# A nanobody against a WYL domain-containing protein

A tryptophan, with its broad, flat ring, marks one strand of this site on a WYL domain-containing protein from Verrucomicrobiaceae. All structures and binding effects described here come from predicted complexes and the scoring of their interfaces, not from measurement.

Target: MQTPASLAAIRNTITKRRRARFIYERHTAVVADLYLLGHARRTSAYIVVAWCHAPEWGWRVLRFSEIRDFETTGPVDVLRGDFDPYDKGIMMIDTQIGNVIGVRRA

Starting nanobody: QVQLQESGGGLVQAGGSLRLSCAASAAIFRIHSMGWYRQAPGKERAAAAAASTGGNTYAADSVKGRFTISRDNAKNTVYLQMNSLKPEDTAVYYCAAYIFEEDSRNYWGQGTQVTVSS

Here is the predicted structure of the unmutated complex.
């Protein structure tokens, strides 16, 4: 039996910079670092922007409703500077990871 | 049907330079952030450098000052200039394109081998 993740758990994981482990879309075990909880532009659904270590998906936009059996496992050691919270696919931000810097030089 | 095409890999002596190129379709290049990722034998794939469509750039600490990423919008191409190469830079280098949008997936190139001999 799989337990749905809570928004509070997702928010806390992002804020505290913790690596997470969960089941995605009922079958896939995922280990990822979470960067943003927000709403998708097209559907208004809650989404999580994550860097997925296992599977080696890299950047992925996950539907919050498909995240189950969520737990934190350890710290996020290295923040990825290629995260861009102003990407065109993100409309409304609930929570984002702090001190993530993509700085344009003039 | 290749969406991203890497080129420029090869064998080079330590201290040498290579320039990697990644040509993308116009549709992908126009709206995606682009990056270079590398995977050494027995290790996880890791980001080396990336550039957003807005001009923000990133370089991993292990390559800062040695690797430079650039985008050529006219050619729909992203480059990775690799200078002062070290044996530990030996890896398969992958070009990737990503956008943070629901139902989007990353595009990955097939990879190009870079081997740095001591």
């Amino acid at each position: 039996m799989q337990t749905p993740a809570s928004l509070a758990a997702i928010r806390n994981t992002i804020t505290k910079r913790r690596r997470a482990r969960f089941i995605y879309e009922r079958h896939t075990a995922v280990v990822a670092d979470l960067y943003l909880l927000g709403h998708a532009r097209r559907t208004s659904a809650y989404i999580v922007v994550a860097w997925c270590h296992a599977p080696e998906w890299g950047w992925r936009v996950l539907r919050f409703s498909e995240i189950r059996d969520f737990e934190t496992t350890g710290p996020v050691d290295v923040l990825r500077g290629d995260f861009d919270p102003y990407d065109k696919g993100i409309m409304m931000i609930d929570t984002q990871i702090g001190n993530v810097i993509g700085v344009r030089r003039a | 049907q290749v969406q991203l095409q890497e080129s420029g890999g090869g064998l080079v002596q330590a201290g040498g330079s290579l320039r990697l190129s990644c040509a993308a379709s116009a549709a992908i290049f126009r709206i995606h952030s682009m990056g270079w990722y590398r995977q050494a034998p027995g290790k996880e794939r890791a980001a080396a450098a990336a550039a957003s469509t807005g001009g923000n750039t990133y370089a991993a600490d292990s390559v800062k000052g040695r690797f430079t990423i650039s985008r050529d919008n006219a050619k729909n191409t992203v480059y990775l200039q690799m200078n002062s190469l070290k044996p530990e830079d030996t890896a398969v280098y992958y070009c990737a394109a990503y956008i943070f949008e629901e139902d989007s997936r990353n595009y990955w190139g097939q990879g190009t081998q870079v081997t740095v001999s001591s």

Numbering runs sequentially along each chain, without an antibody scheme. The tryptophan is the target's Trp59, and the binder's CDR3 loop lies against it. Each step changes binder residues in the template, the best design so far, and is compared with it.

## Step 1: tyrosine in place of Asn56, isoleucine in place of Tyr98, tyrosine in place of Glu101

Asn56 in CDR2 has no steady contact. In CDR3, Tyr98 rests on the target's Trp59, and Glu101 grazes its Val61 and Gly89. What follows from moving the aromatic rings around?

Prediction: The combination is deleterious, and no reliable complex emerges. Losing the ring against Trp59 may contribute, but the three changes cannot be separated.

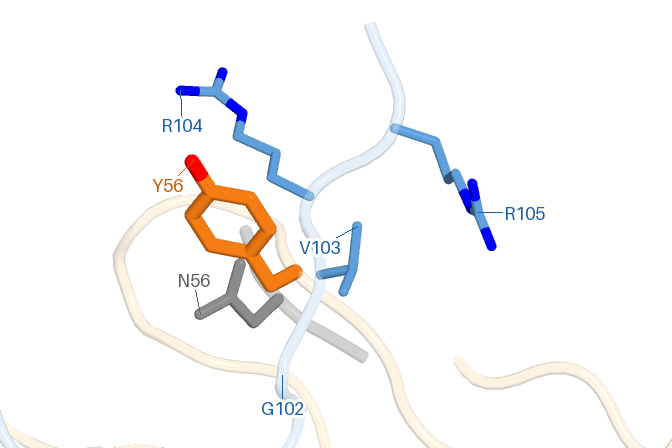
Tyrosine in place of Asn56, overlaid on the template's pose near target residues Gly102 to Arg105, with the old side chain gray, the new orange and the target blue. Throughout, dashed lines are the polar contacts of just the one model drawn; the discussion ignores those that don't recur across predictions.

## Step 2: serine in place of Gly55, glycine in place of Asn56, proline in place of Phe100

The two CDR2 residues lack steady contacts. Phe100 in CDR3 nestles among the target's Val49, Trp59, Phe83, Asp84, Asp87 and Ile90, and its backbone hydrogen-bonds to Asp87. How does the set fare?

Prediction: It is inferior by the score, with no dependable pose. Proline lacks both an aromatic ring and a backbone NH, making it a plausible cause.

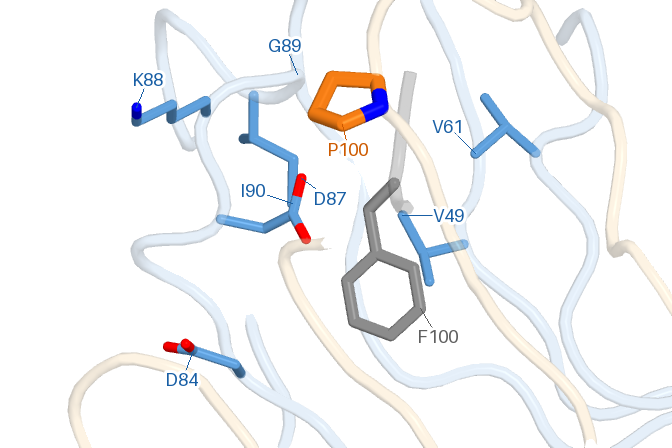
Proline in place of Phe100, overlaid on the template's pose near the target's Val49, Asp87 and Ile90.

## Step 3: threonine in place of Ile99

Ile99 in CDR3 only brushes the target's Val61 and Asp87. Does a smaller, more polar side chain matter here?

Prediction: The change is beneficial, and Thr99 joins the template. It brushes the same residues, while the binder's Asn106 loses its bond to the target's Trp57 and its packing on Trp59. These contacts do not explain the gain.

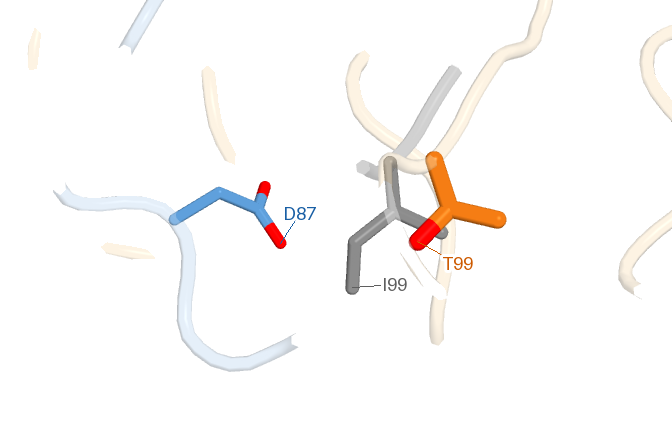
Threonine in place of Ile99, beside the target's Asp87.

## Step 4: asparagine in place of Ser52, arginine in place of Thr53, isoleucine in place of Thr57, aspartate in place of Glu101

In CDR2, Ser52 and Thr57 have no steady partners, and Thr53 skims the target's Lys88. Glu101 now lies against the target's Gly89. What do these changes do together?

Prediction: The design is far superior by the score, and all four carry forward. Asn52 packs on the target's Asp84, and Arg53 forms a salt bridge with Asp87 while lying along Lys88. Ile57 finds no partner. A better grip on this acidic loop probably outweighs the like charges that Arg53 meets at Lys88 and Asp101 meets at Asp87.

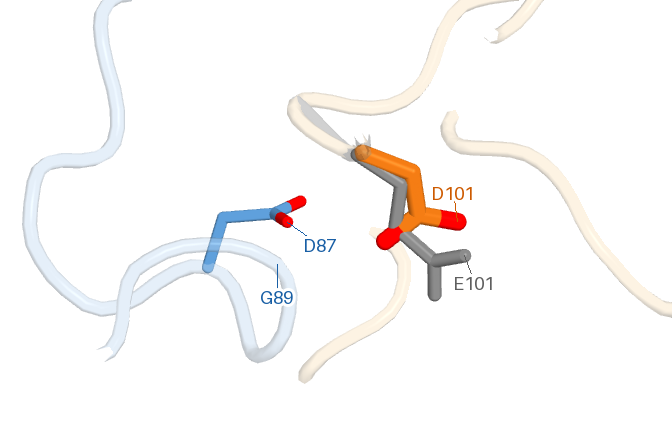
Aspartate in place of Glu101, near the target's Asp87 and Gly89.

## Step 5: arginine in place of Ala50, leucine in place of Phe100, alanine in place of Asp103

Ala50 in CDR2 grazes the target's Asp82. Phe100 occupies its hydrophobic cluster, now including Val61, and Asp103 in CDR3 forms salt bridges with the target's Arg42 and Arg63. How does this trio compare?

Prediction: It is strongly deleterious and yields no credible complex. Leucine may underfill the cluster, and alanine cannot pair with arginine.

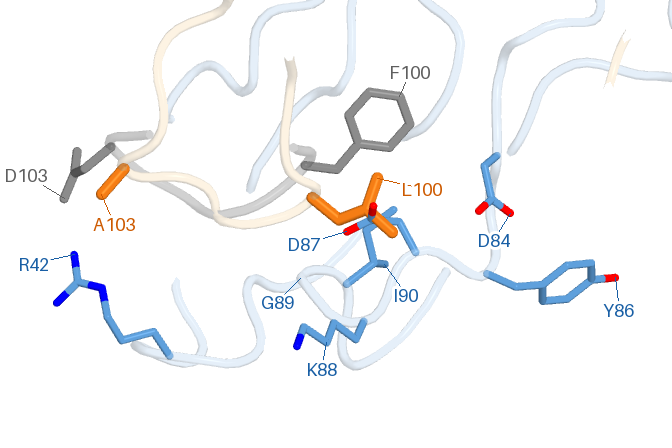
Leucine in place of Phe100 and alanine in place of Asp103, overlaid on the template's pose near the target's Arg42, Asp87 and Ile90.

## Step 6: aspartate in place of Asn52, valine in place of Tyr98, tryptophan in place of Phe100, serine in place of Asp103

Asn52 touches the target's Asp84, Tyr98 and Phe100 share its Trp59, and Asp103 pairs with its arginines. What happens with a larger ring and a relocated charge?

Prediction: The variant is far inferior by the score, and its placement is uncertain. Aspartate may repel the target's Asp84, and tryptophan may crowd the cluster, though neither is tested alone.

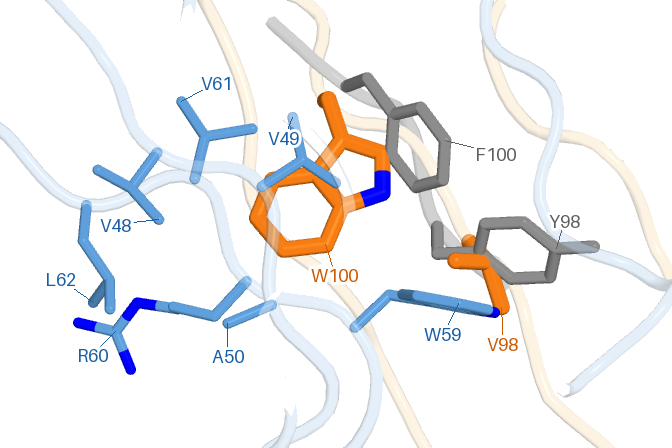
Tryptophan in place of Phe100 and valine in place of Tyr98, overlaid on the template's pose near the target's Val49, Trp59 and Val61.

## Step 7: aspartate in place of Asn52, serine in place of Arg53, aspartate in place of Glu102, arginine in place of Asn106

Asn52 and Arg53 meet the target's acidic loop. In CDR3, Glu102 reaches the target's Ala40, Thr43 and Arg63, hydrogen-bonding to Thr43, and Asn106 bonds to the backbone of Trp57 and Trp59. What does redistributing the charges do?

Prediction: The effect is heavily deleterious, leaving no trustworthy pose. CDR2 trades a positive charge for a negative one beside an acidic surface, a likely mismatch.

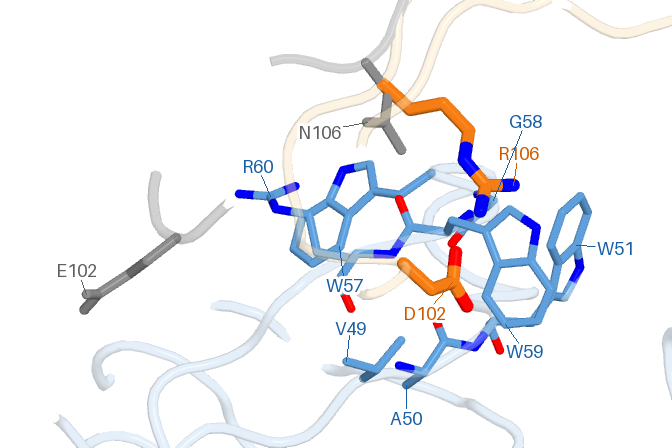
Aspartate in place of Glu102 and arginine in place of Asn106, overlaid on the template's pose near the target's Trp51, Trp57 and Trp59.

## Step 8: lysine in place of Phe100

Phe100 touches both hydrophobic target residues and the acidic Asp84 and Asp87. Which matters more, the ring or an opposite charge?

Prediction: Lysine is strongly deleterious on its own, and no convincing complex forms. The position appears to need a nonpolar ring, and burying a charge there is probably costly.

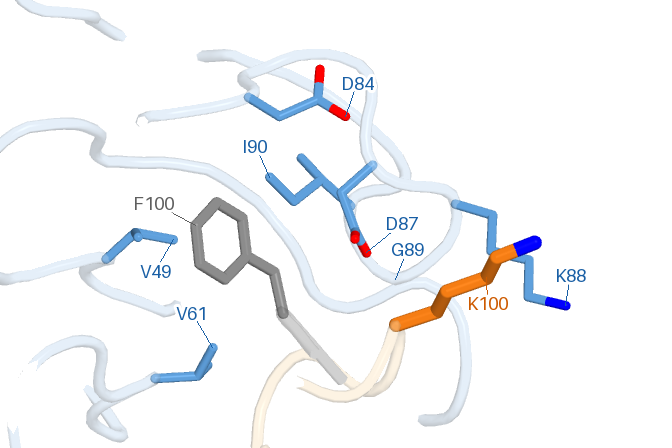
Lysine in place of Phe100, overlaid on the template's pose near the target's Val49, Asp84, Asp87 and Ile90.

## Step 9: histidine in place of Asn52, phenylalanine in place of Tyr98, leucine in place of Phe100, aspartate in place of Asn106

Asn52 meets the target's Asp84, while Tyr98, Phe100 and Asn106 all contact Trp59. Can related side chains stand in?

Prediction: By the score, the set is far inferior, and its pose is unreliable. As in step 5, leucine may fit the cluster poorly, although the other changes could share the blame.

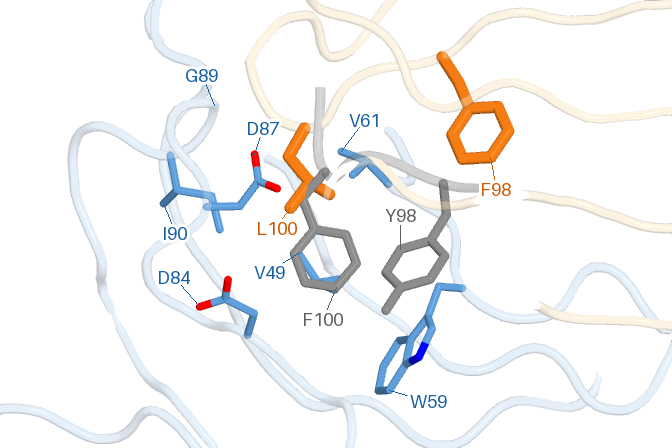
Leucine in place of Phe100 and phenylalanine in place of Tyr98, near the target's Val49, Trp59 and Ile90.

## Step 10: glutamate in place of Asp103

Asp103 bridges the target's Arg42 and Arg63. What does one extra methylene group do?

Prediction: The change is deleterious. Glu103 keeps the salt bridge to Arg42 but loses the one to Arg63, suggesting that length matters as well as charge.

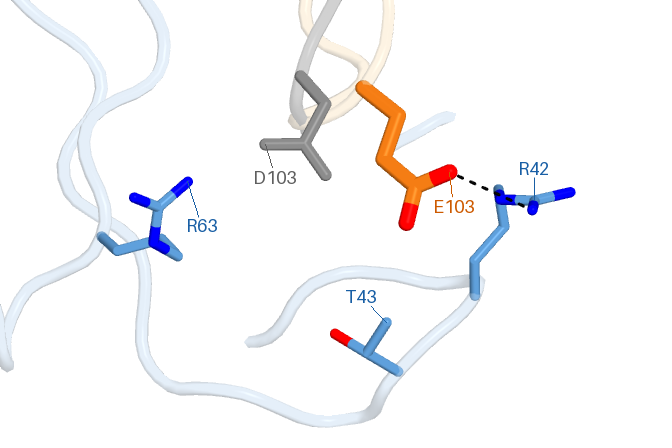
Glutamate in place of Asp103, with the target's Arg42, Thr43 and Arg63.

## Step 11: serine in place of Arg30, serine in place of Asn52, threonine in place of Arg53, glutamate in place of Asp101

Arg30 in CDR1 has no steady contact. Asn52 and Arg53 touch the target's Asp84, Asp87 and Lys88, and Asp101 sits near Asp87. What happens when three starting residues return alongside a new serine?

Prediction: The result is strongly deleterious. Ser52 only grazes Asp84, Ser30 and Thr53 skim Lys88, and Glu101 returns to Gly89. The binder's framework also loses bonds to the target's Glu56 and Trp57. Losing the Asp87 salt bridge probably costs more than relieving the like charges gains.

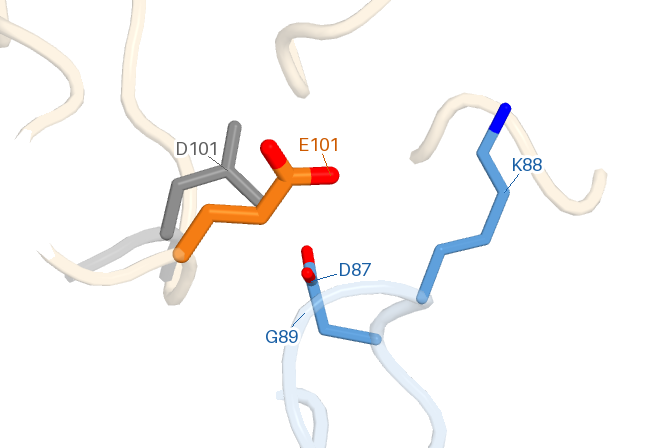
Glutamate in place of Asp101, near the target's Asp87, Lys88 and Gly89.

## Step 12: glycine in place of Ser104

Ser104 in CDR3 has no steady contact with the target. Does its side chain matter?

Prediction: Removing it is sharply deleterious. Gly104 makes no steady contact either, and the binder's Glu102 slips off the target's Arg63. Extra loop flexibility might be responsible, but the contacts explain little of so large a drop.

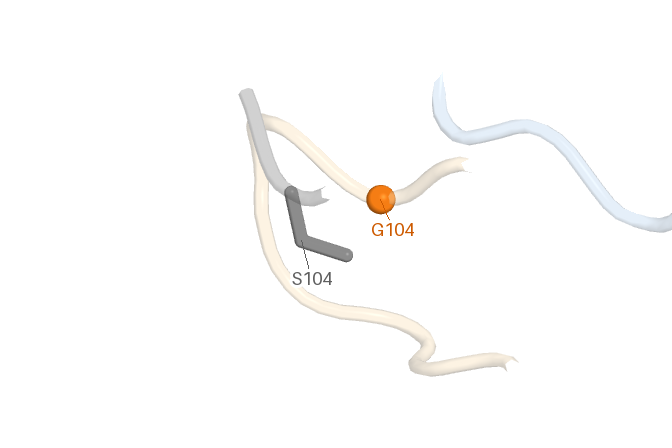
Glycine in place of Ser104, with no target residue close enough to draw.

## Step 13: tyrosine in place of His32, serine in place of Gly54, glycine in place of Ser104

His32 in CDR1, Gly54 in CDR2 and Ser104 all lack steady contacts. How does the glycine behave in this company?

Prediction: The combination is superior by the score and becomes the template. Ser54 hydrogen-bonds to the target's Asp84 and packs on Tyr86, and the binder's Asn56 also bonds to Asp84. Gly104 and Asn106 pair backbone to backbone with the target's Val61 and Trp59, although Asp103 loses its bridge to Arg42. Tyr32 has no steady partner. Given step 12, the glycine's effect seems to depend on its companions, perhaps through firmer CDR2 anchoring.

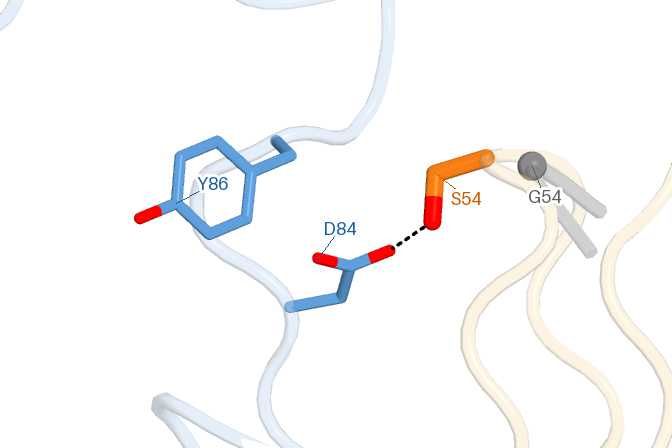
Serine in place of Gly54, with the target's Asp84 and Tyr86.

## Step 14: methionine in place of Ile57, isoleucine in place of Asp101, methionine in place of Asp103

Ile57 has no steady partner, and Asp101 lies near the target's Asp87. Asp103 pairs with the target's Arg63 and the backbone of Val61. What if both acids turn hydrophobic?

Prediction: The variant is far inferior by the score, without a well-defined pose. Any relief of repulsion at position 101 may be outweighed by giving up the Arg63 salt bridge.

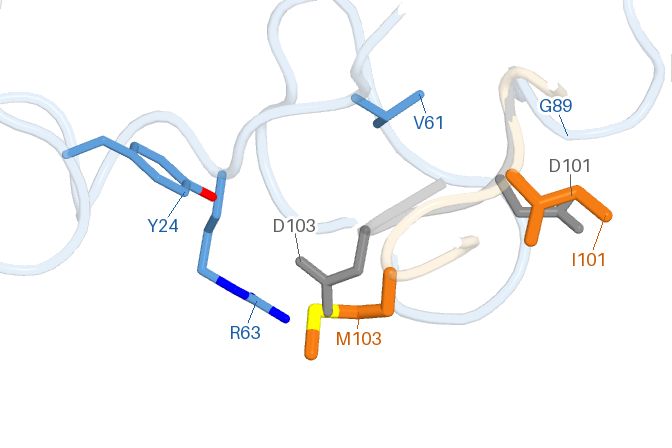
Isoleucine in place of Asp101 and methionine in place of Asp103, near the target's Val61, Arg63 and Gly89.

## Step 15: valine in place of Ile57, asparagine in place of Phe100, histidine in place of Asp103

Ile57 still lacks a partner, Phe100 fills the target's hydrophobic cluster, and Asp103 holds its Arg63. How do the replacements fare?

Prediction: Together they are strongly deleterious, with no reliable complex. Asparagine is probably too small and polar for the cluster, and histidine offers arginine no negative charge.

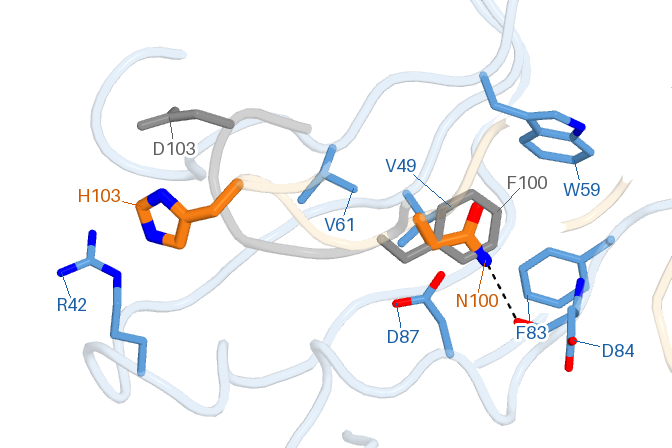
Asparagine in place of Phe100 and histidine in place of Asp103, near the target's Arg42, Trp59 and Phe83.

## Step 16: aspartate in place of Asn52, glycine in place of Ser54, alanine in place of Ile57, proline in place of Thr99

Asn52 bonds to the backbone of the target's Asp82 and packs on Asp84, and Ser54 contacts Asp84 and Tyr86. Ile57 and Thr99 touch little or nothing. What is the combined effect?

Prediction: It is heavily deleterious, and the pose is uncertain. Replacing two hydrogen-bond donors and adding an acid probably mismatches the acidic loop, while proline may distort CDR3.

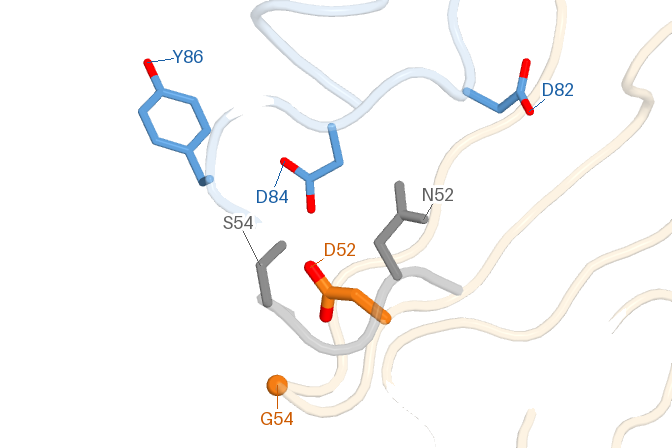
Aspartate in place of Asn52 and glycine in place of Ser54, overlaid on the template's pose near the target's Asp82, Asp84 and Tyr86.

## Step 17: aspartate in place of Arg53, threonine in place of Ile57, aspartate in place of Glu102

Arg53 pairs with the target's Asp87 beside Lys88, and Ile57 has no steady contact. Glu102 packs on the target's Ala40, Ile47 and Arg63 and bonds to Thr43. What do a reversed charge and a shorter acid bring?

Prediction: This design is far inferior by the score and has no dependable pose. Asp53 would likely repel Asp87, and Asp102 may fall short of Thr43.

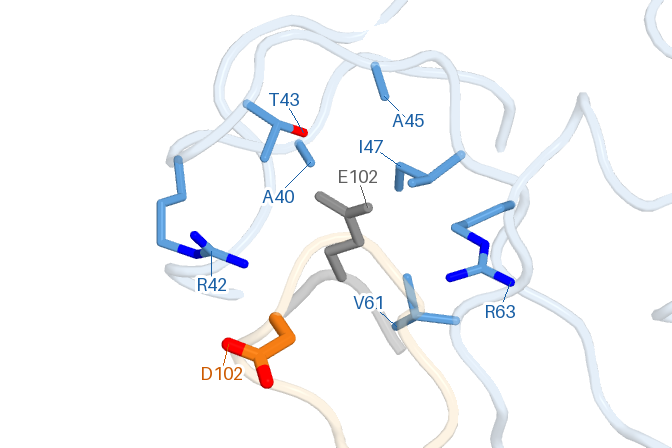
Aspartate in place of Glu102, near the target's Ala40, Thr43, Ile47 and Arg63.

## The final design

The best design is the template from step 13, far superior to the start by the score and with a confidently predicted interface. It carries Tyr32, Asn52, Arg53, Ser54, Ile57, Thr99, Asp101 and Gly104.

Final nanobody: QVQLQESGGGLVQAGGSLRLSCAASAAIFRIYSMGWYRQAPGKERAAAAAANRSGNIYAADSVKGRFTISRDNAKNTVYLQMNSLKPEDTAVYYCAAYTFDEDGRNYWGQGTQVTVSS

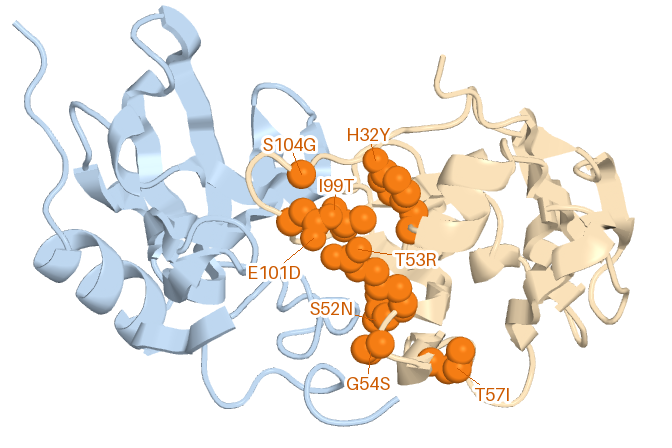
The final complex, with the target pale blue, the binder pale orange and side chains that differ from the start as orange spheres.

## What this target wants

The predictions favor phenylalanine at binder position 100, set among the target's Val49, Trp59, Val61, Phe83 and Ile90. Every variant replacing it fares worse, though only lysine is tested alone. Nearby, the binder's Tyr98 and Asn106 lie against Trp59, and its framework residues Tyr37 and Trp108 pack on the target's Trp51.

Toward the target's Thr43 and Arg63, the predictions favor acids of particular lengths: glutamate at binder position 102 and, with more direct evidence, aspartate at 103. Toward the target's loop from Asp82 to Asp87, they favor hydrogen-bond donors and a positive charge, supplied jointly by the binder's Asn52, Arg53, Ser54 and Asn56.

They argue against acids at binder positions 52 and 53, against removing the charge at 103, and against glycine at 104 without its companion changes.